# Mutating an antibody Fv against a DIP2311-like domain

The target was a bacterial transcriptional regulator DIP2311-like C-terminal domain-containing protein.

Target sequence: MAKVQLNERQLKVIKRMLQTDIKGFEGGISAKKYMSITSTSKATATRDLQHMFAIKALKQIGSGRSVRYELNL

Starting Fv, numbered sequentially along each chain: VH: QVQLVQSGAEVKKPGSSVKVSCKASGGTFSNRAISWVRQAPGQGLEWMGGIFPKFEIANYAQKFQGRVTITADESTSTAYMELSSLRSEDTAVYYCARLLRRPKDSKKMVWGKGTTVTVSS VL: QSVLTQPPSVSAAPGQKVTISCSGSSSNIGKYKVSWYQQLPGTAPKLLIYDNNRRNSGIPDRFSGSKSGTSATLGITGLQTGDEADYYCGTHHRYYLFYWVFGGGTKLTVL

Modelled complex:
Amino acid sequence: MAKVQLNERQLKVIKRMLQTDIKGFEGGISAKKYMSITSTSKATATRDLQHMFAIKALKQIGSGRSVRYELNL
Amino acid sequence: QVQLVQSGAEVKKPGSSVKVSCKASGGTFSNRAISWVRQAPGQGLEWMGGIFPKFEIANYAQKFQGRVTITADESTSTAYMELSSLRSEDTAVYYCARLLRRPKDSKKMVWGKGTTVTVSS
Amino acid sequence: QSVLTQPPSVSAAPGQKVTISCSGSSSNIGKYKVSWYQQLPGTAPKLLIYDNNRRNSGIPDRFSGSKSGTSATLGITGLQTGDEADYYCGTHHRYYLFYWVFGGGTKLTVL
């Protein structure tokens, strides 16, 4: 498939990641940074990021408390 | 390897719209930006906008915001640029370009041959 | 006018050298990478130089690029009549999706 079915929050973040040099995200985006960009709860941010990882829009870097995501290009 | 084939020339009246196609062959379509650049007769190059097909994220130059729509169809590996409310100053050659993103390729940017759009009464 | 300033024309004899300047600002050339394009009469532009000073595949080494501060330069040595064309500088965001501006172009005449 799959034309990625992203919500408005997720698209905003993907666009921001495309616009920003690597230094701006220091090796990916965290849930905290996602929350800051989208003005959403931690629960929503985690769910949105996990969804984007599951559909392969993002790939995961690190694990646990230090988990971050980068574009899967 | 990678080639971009654009649709044929168009003659349009002011106030109408034009939709130009750009079919890509070779390589991965969804992971590469497709961008549109126009050139009026005797003038320089002017970027209009582009699209990243994987995410369907399009972005437009400020000058064209509100009049241009750029889309992509992954099943046919084709990008489209539609310009509405045409004026005589929109007479130009419209190019699509496929943009290489990764420096490790040292690969070239690929341009279509252009589509001439003439806007006249 | 163009955000990036180029001389409108330059000329030189076969075998000679020319340089084409491209002047910008800290918000464009000072921040982003520079590329150079050749446009032969009646044809689409062709990428010559990317990442300030790297030649695209198939471009002879008599074409060179450099960047210093907010300015960039294309150098062409050993001029040939086939080099007669319009030359554009450009600067762009990494993906070309969000920012791409061109100079006004320079017509090179080989006399």
């Amino acid at each position: 498939m799959a034309k990625v079915q992203l919500n408005e929050r997720q698209l905003k973040v993907i666009k921001r990641m495309l616009q920003t040099d690597i230094k701006g995200f220091e090796g990916g985006i965290s849930a905290k940074k996602y929350m800051s960009i989208t003005s959403t709860s931690k629960a929503t941010a985690t769910r949105d990021l996990q969804h984007m990882f599951a559909i392969k829009a993002l790939k995961q870097i690190g694990s646990g408390r230090s988990v971050r995501y980068e574009l899967n290009l | 390897q990678v080639q971009l084939v654009q649709s044929g020339a168009e003659v349009k009246k002011p106030g109408s719209s034009v939709k130009v196609s750009c079919k890509a062959s070779g390589g991965t379509f969804s992971n590469r930006a497709i961008s549109w650049v126009r050139q009026a007769p005797g003038q320089g190059l002017e970027w209009m906008g582009g699209i990243f097909p994987k995410f369907e994220i399009a972005n437009y130059a400020q000058k064209f915001q509100g009049r241009v729509t750029i889309t992509a169809d992954e099943s046919t590996s084709t990008a489209y640029m539609e310009l509405s409310s045409l004026r005589s100053e929109d007479t130009a050659v419209y190019y699509c370009a496929r943009l290489l993103r990764r420096p490790k390729d040292s690969k070239k940017m690929v341009w279509g041959k252009g589509t001439t759009v003439t806007v006249s009464s | 006018q163009s955000v990036l300033t180029q001389p409108p024309s330059v000329s030189a004899a076969p075998g000679q050298k020319v340089t084409i300047s491209c002047s910008g600002s800290s918000s464009n050339i000072g921040k982003y990478k520079v590329s150079w394009y050749q446009q032969l009469p009646g044809t689409a532009p062709k990428l010559l130089i990317y990442d300030n000073n790297r030649r695209n595949s198939g471009i002879p080494d008599r074409f060179s690029g450099s960047k210093s501060g907010t300015s960039a330069t294309l150098g062409i040595t050993g001029l040939q009549t086939g080099d007669e064309a319009d030359y554009y500088c450009g600067t762009h965001h990494r993906y070309y999706l969000f920012y791409w501006v061109f100079g006004g172009g320079t017509k090179l005449t080989v006399l």

No binding was measured; all structures and effects described here came from a predictive model.

## Heavy-chain Phe52Tyr, light-chain Phe98Pro

Phe52Tyr with Phe98Pro gave a worse predicted binder than the starting design, the first incumbent. Phe52 in CDR-H2 had packed against target Leu18 and Leu73, and Phe98 in CDR-L3 against target Lys15, Leu18 and Gln19. The variant could not be placed reliably. Proline removes the aromatic ring and constrains the backbone, a plausible but unisolated cause.

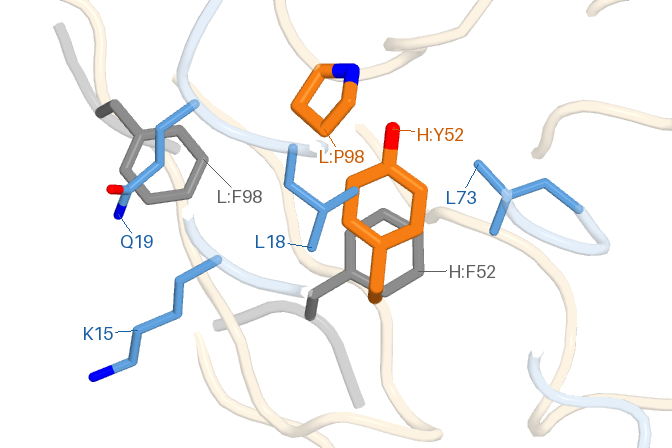
Heavy-chain Phe52Tyr and light-chain Phe98Pro (old side chains gray, new orange) beside target Lys15, Leu18, Gln19 and Leu73 (blue). Only one of the repeated predictions is pictured each time, with dashes for its possible hydrogen bonds; the text counts only contacts that most of the models share.

## Heavy-chain Phe55Gly

According to the model, Phe55Gly likely diminished binding. This CDR-H2 ring had covered target Ile14, Leu18, Ala57, Leu71 and Leu73. With glycine, no convincing complex emerged, suggesting that this hydrophobic patch needed a large side chain to fill it.

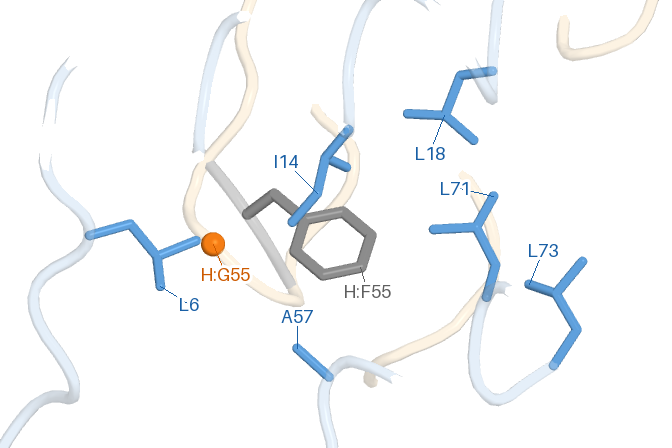
Heavy-chain Phe55Gly with target Ile14, Leu18, Ala57, Leu71 and Leu73.

## Heavy-chain Glu56Gln, light-chain Phe98Tyr

Here Glu56Gln and Phe98Tyr kept predicted binding about steady, and the incumbent stayed. Neutral glutamine gave up the CDR-H2 salt bridge to target Lys3, while Tyr98 retained target Leu18 and Gln19 but lost Lys15. The salt bridge appeared dispensable, unless the two mutations offset each other.

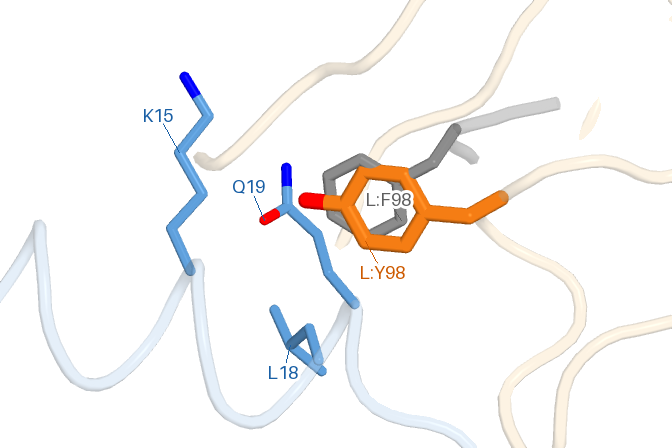
Light-chain Phe98Tyr with target Lys15, Leu18 and Gln19.

## Heavy-chain Phe52Tyr and Pro53Leu

Phe52Tyr plus Pro53Leu was a probable impairment. Pro53 had only grazed target Lys3, yet the modelled complex became uncertain, leaving no contacts to explain the result. The proline may have shaped CDR-H2 for its neighbours.

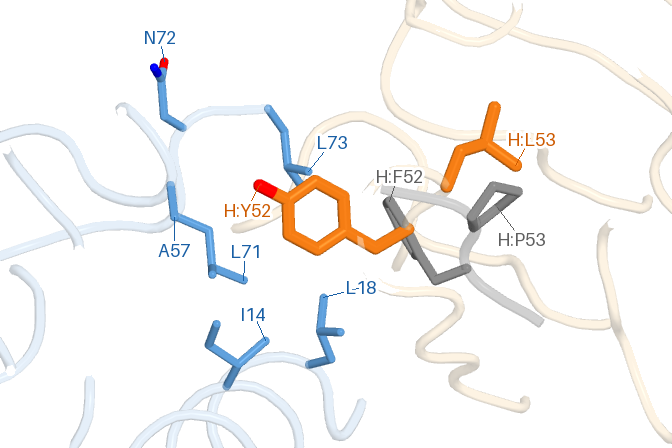
Heavy-chain Phe52Tyr and Pro53Leu with target Ile14, Leu18, Leu71 and Leu73.

## Heavy-chain Lys54Ile, Ile57Arg and Arg101Asn, light-chain Phe98Val

Predicted binding under these four mutations was impaired. In CDR-H2, Lys54 had hydrogen-bonded to the backbone of target Asn72, and Ile57 had packed against target Ile14 and Lys15. Arg101 in CDR-H3 had lacked stable contacts. No dependable structure resulted, but placing arginine beside a target lysine and shrinking Phe98 were both plausible costs.

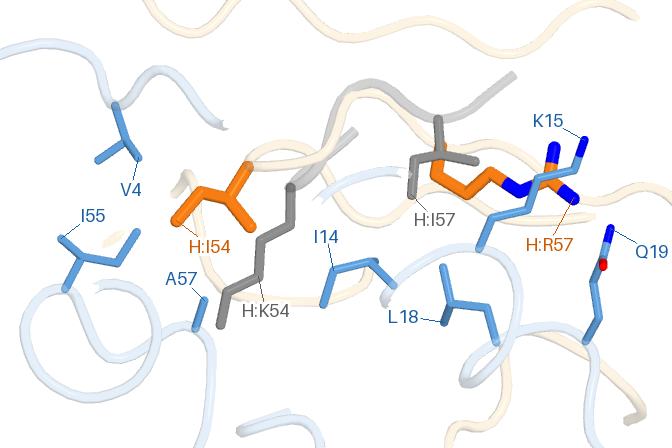
Heavy-chain Ile57Arg and Lys54Ile with target Val4, Ile14, Lys15 and Leu18.

## Light-chain His93Lys

His93Lys yielded a better predicted binder, which became the incumbent. This CDR-L3 position kept its hydrogen bond to the backbone of target Gln19, while its packing moved from Gln19 to Thr20. Heavy-chain Ile57 gained target Leu18, and heavy-chain Ala58 and Asn59 formed hydrogen bonds to target Lys15 and Gln19, respectively. The flexible lysine may have let the Fv settle better against the target helix.

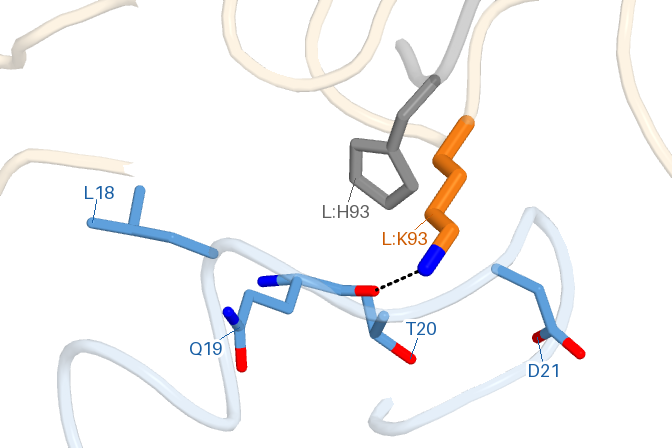
Light-chain His93Lys with target Leu18, Gln19, Thr20 and Asp21.

## Heavy-chain Phe52Tyr

By the model's account, Phe52Tyr alone likely had little effect on binding, and it was not kept. Tyrosine packed against target Leu18 and Leu73 as phenylalanine had. Tolerance of the hydroxyl here cast suspicion on the accompanying prolines, one introduced and one removed, in the earlier pairs, although those variants lacked light-chain Lys93.

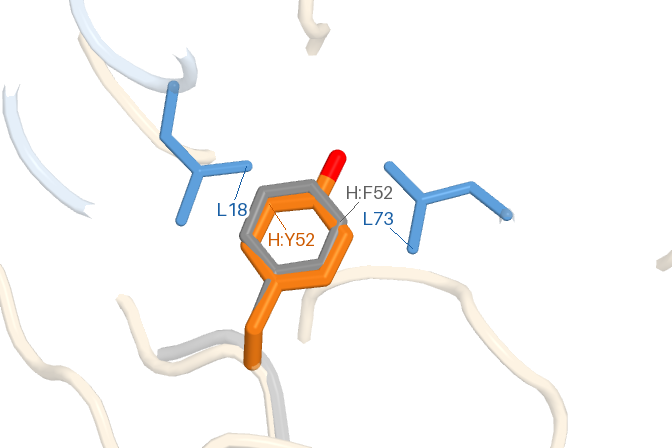
Heavy-chain Phe52Tyr with target Leu18 and Leu73.

## Heavy-chain Lys54Ile, light-chain Lys33Arg

Here Lys54Ile and Lys33Arg raised predicted binding, and both were carried forward. Lys54 had hydrogen-bonded to the backbone of target Lys56 and Asn72. Isoleucine instead packed against target Met1 and Val4, making a backbone-to-backbone hydrogen bond with Val4. Heavy-chain Phe55 also gained target Val4 and Leu6. Arg33 in CDR-L1 simply retained target Ile22. Engaging the target's nonpolar N-terminal residues therefore seemed the likelier explanation, though neither mutation was tested alone.

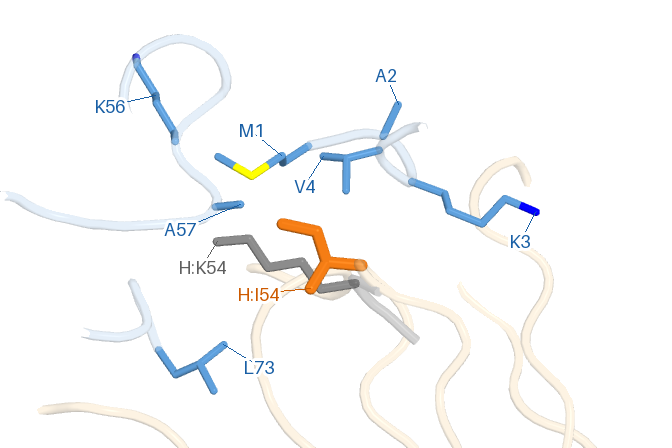
Heavy-chain Lys54Ile with target Met1, Val4 and Lys56.

## Heavy-chain Ser30Tyr, light-chain Tyr32Gln and Tyr95Ile

Together, Ser30Tyr, Tyr32Gln and Tyr95Ile were a probable setback. In CDR-H1, Tyr30 replaced a hydrogen bond to the backbone of target Met1 with packing. In CDR-L1, Gln32 made the opposite exchange at target Asp21. Ile95 in CDR-L3 still reached target Leu18, Leu71 and Leu73, perhaps covering them less fully than a ring. The contacts did not clearly explain the decline.

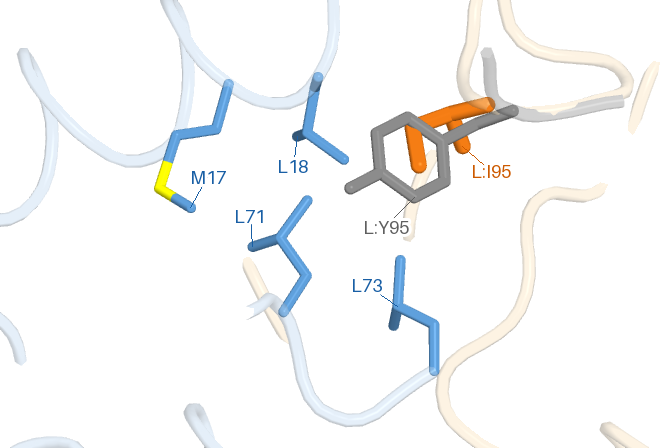
Light-chain Tyr95Ile with target Leu18, Leu71 and Leu73.

## Heavy-chain Ser30Gly, Arg32Asn and Glu56Asp, light-chain Tyr95Lys

Predicted binding under this combination was severely impaired. Lys95 left the three target leucines for Thr20, Ile22 and Gly24, the Fv shifted, and heavy-chain Phe55 lost target Leu18. Gly30 gave up the hydrogen bond to target Met1, and Asn32 lost a marginal contact with target Leu73, while Asp56 preserved the salt bridge. Burying charge against leucines is costly, making Tyr95Lys the leading suspect.

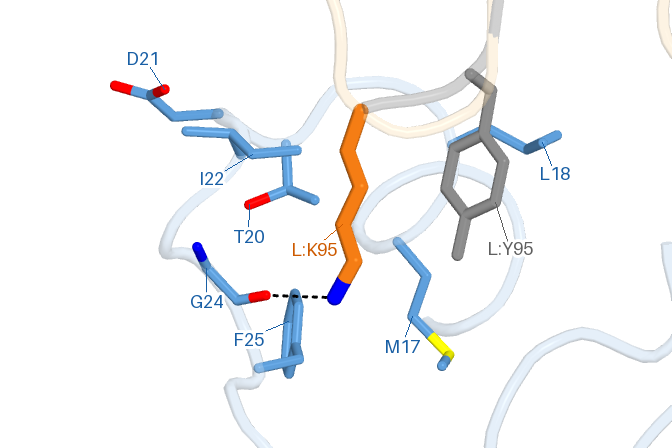
Light-chain Tyr95Lys with target Leu18, Thr20, Ile22 and Gly24.

## Heavy-chain Pro53Tyr, light-chain Tyr95Leu and Phe98Glu

Pro53Tyr, Tyr95Leu and Phe98Glu produced a far worse predicted binder, with no trustworthy placement. Both light-chain rings had rested on target Leu18. Removing them, introducing a carboxylate beside that leucine and replacing the CDR-H2 proline could each have contributed.

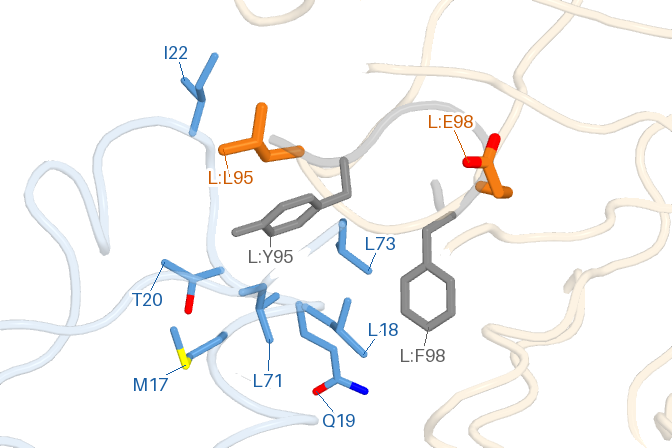
Light-chain Tyr95Leu and Phe98Glu with target Leu18, Gln19, Leu71 and Leu73.

## Heavy-chain Asn31Thr, Pro53Lys and Ile57Leu, light-chain Phe98Leu

The model indicated that these mutations likely diminished binding greatly. Leu57 kept target Lys15 but lost Ile14 and Leu18, whereas Leu98 touched target Leu18 and Gln19. Thr31 in CDR-H1 and Lys53 made no lasting contacts. Unmutated heavy-chain Ile54 and Phe55 both lost target Val4, consistent with a distorted CDR-H2. Even the conservative isoleucine-to-leucine exchange may have mattered, because the two branch differently.

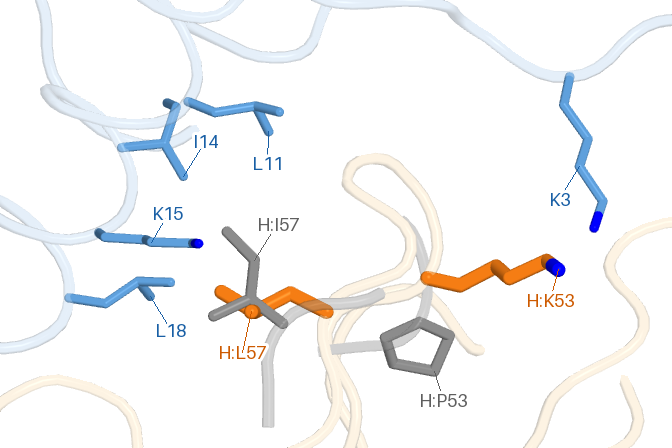
Heavy-chain Ile57Leu and Pro53Lys with target Lys3, Ile14, Lys15 and Leu18.

## Heavy-chain Ser30Ala and Ile54Val, light-chain Tyr32Ala and Phe98Pro

Here the four mutations sharply lowered predicted binding. Ala30, Ala32 and Pro98 lost their hold on target Met1, Asp21 and Leu18, respectively. Val54 traded target Met1 and Val4 for Ala57, and the Fv moved. Shrinking several side chains at once probably left too little surface in contact.

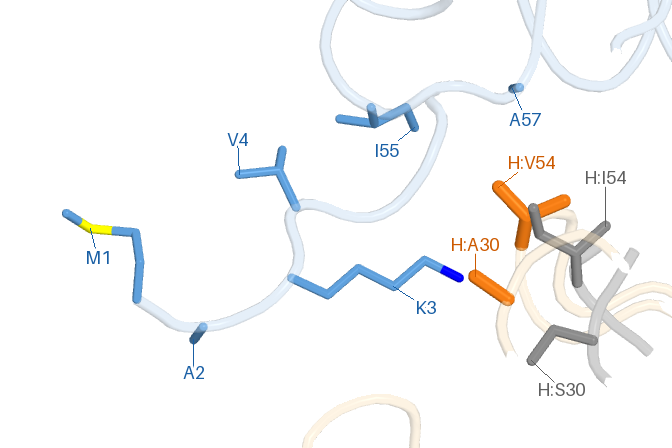
Heavy-chain Ile54Val and Ser30Ala with target Met1, Val4 and Ala57.

## Heavy-chain Ser30Ile, Phe55Tyr and Lys104Arg

Ser30Ile, Phe55Tyr and Lys104Arg were a probable improvement, and this variant became the incumbent. Ile30 exchanged serine's hydrogen bond for packing along target Met1, Ala2 and Lys3. Tyr55 lost target Leu6 and Leu18 but gained Leu73 and hydrogen bonds to the backbone of Ala57 and Asn72. Tyrosine plausibly suited a hydrophobic patch bordered by accessible backbone groups. Position 104 in CDR-H3 stayed out of steady contact, so the other two mutations were the likelier contributors.

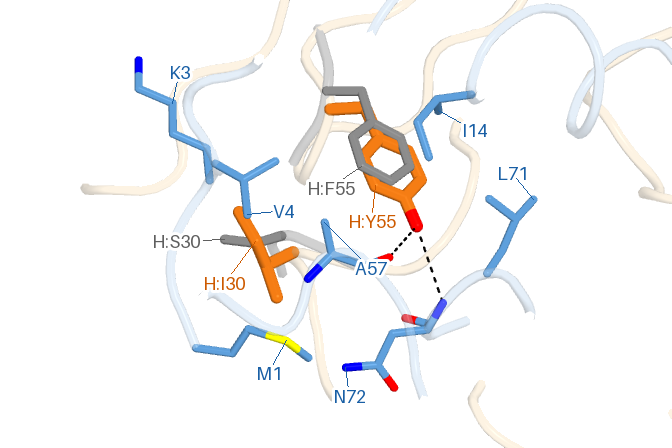
Heavy-chain Phe55Tyr and Ser30Ile with target Met1, Lys3, Ala57 and Asn72.

## Heavy-chain Ile30Phe and Phe52Leu, light-chain Tyr32Arg and Arg94Tyr

Binding under these mutations was predicted to be impaired. Arg32 formed a salt bridge with target Asp21, and Tyr94 in CDR-L3 extended packing from target Thr20 through Lys23. Leu52 retained both target leucines, but Phe30 kept only target Met1, and light-chain Arg33 lost target Ile22. The added contacts on an exposed loop apparently could not offset poorer packing elsewhere.

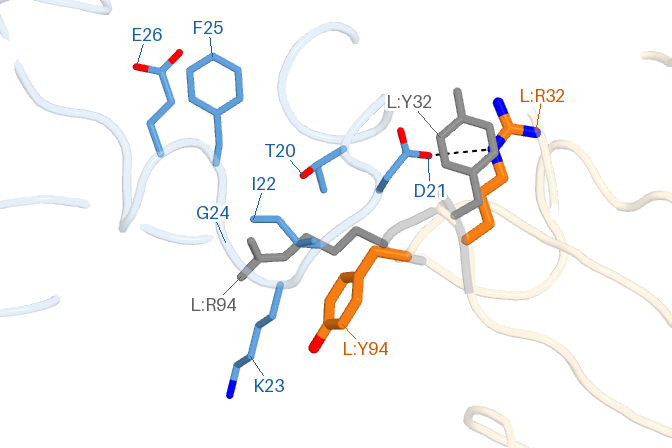
Light-chain Arg94Tyr and Tyr32Arg with target Thr20, Asp21, Ile22 and Lys23.

## Heavy-chain Asn31Arg, Phe52Tyr, Ile54Leu and Glu56Gly

These four mutations made a better predicted binder and were retained. Asn31 had packed against target Met1; the longer arginine hydrogen-bonded to target Asn72, including its backbone. Tyr52 and Leu54 preserved their predecessors' contacts, while Gly56 abandoned the salt bridge to target Lys3. Heavy-chain Ala58 and Asn59 regained hydrogen bonds to target Lys15 and Gln19. Arginine's reach or glycine's flexibility may have helped, but their effects were not separated.

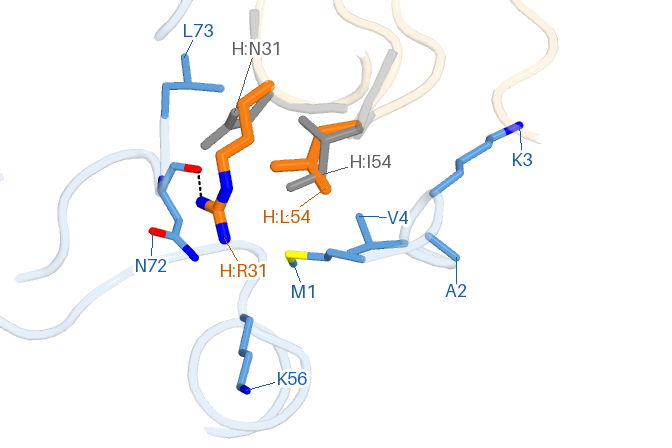
Heavy-chain Ile54Leu and Asn31Arg with target Met1, Val4 and Asn72.

## The resulting design

This last variant was the best overall, with a confidently modelled interface and far better predicted binding than the start. It carried heavy-chain Ser30Ile, Asn31Arg, Phe52Tyr, Lys54Leu, Phe55Tyr, Glu56Gly and Lys104Arg, with light-chain Lys33Arg and His93Lys.

Final sequence: VH: QVQLVQSGAEVKKPGSSVKVSCKASGGTFIRRAISWVRQAPGQGLEWMGGIYPLYGIANYAQKFQGRVTITADESTSTAYMELSSLRSEDTAVYYCARLLRRPRDSKKMVWGKGTTVTVSS VL: QSVLTQPPSVSAAPGQKVTISCSGSSSNIGKYRVSWYQQLPGTAPKLLIYDNNRRNSGIPDRFSGSKSGTSATLGITGLQTGDEADYYCGTHKRYYLFYWVFGGGTKLTVL

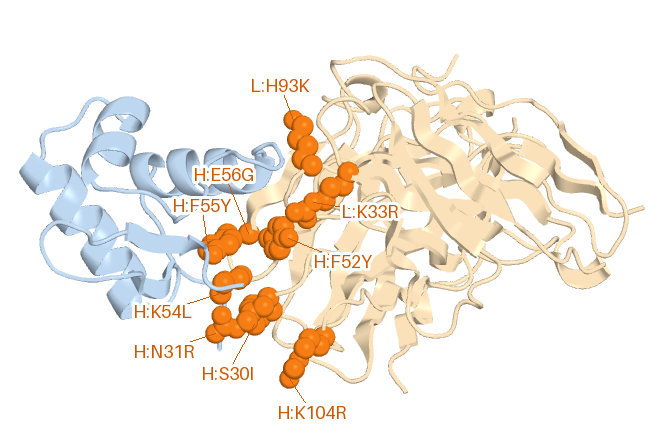
The final complex, with the target pale blue, the Fv pale orange and side chains differing from the start as orange spheres.

## What the predictions favored

The predictions favored covering the target's hydrophobic patch of Ile14, Leu18, Leu71 and Leu73 with aromatic rings at heavy-chain 52 and 55 and light-chain 95 and 98, supported by heavy-chain Ile57. Isoleucine at heavy-chain 30 and isoleucine or leucine at 54 extended the interface onto the target's N-terminus. Hydrogen bonds from heavy-chain Arg31 and Tyr55 secured its edge at target Asn72, while light-chain Lys93 was favored beside target Gln19 and Thr20.

The clearest thing to avoid was removing the side chain at heavy-chain 55. Variants that put charge against the patch, replaced heavy-chain Pro53 or Ile57, or removed the rings at light-chain 95 or 98 also fared worse in the model, though always with other mutations present. Salt bridges seemed less valuable than close packing: the one to target Lys3 was expendable, and those to target Asp21 rescued no variant.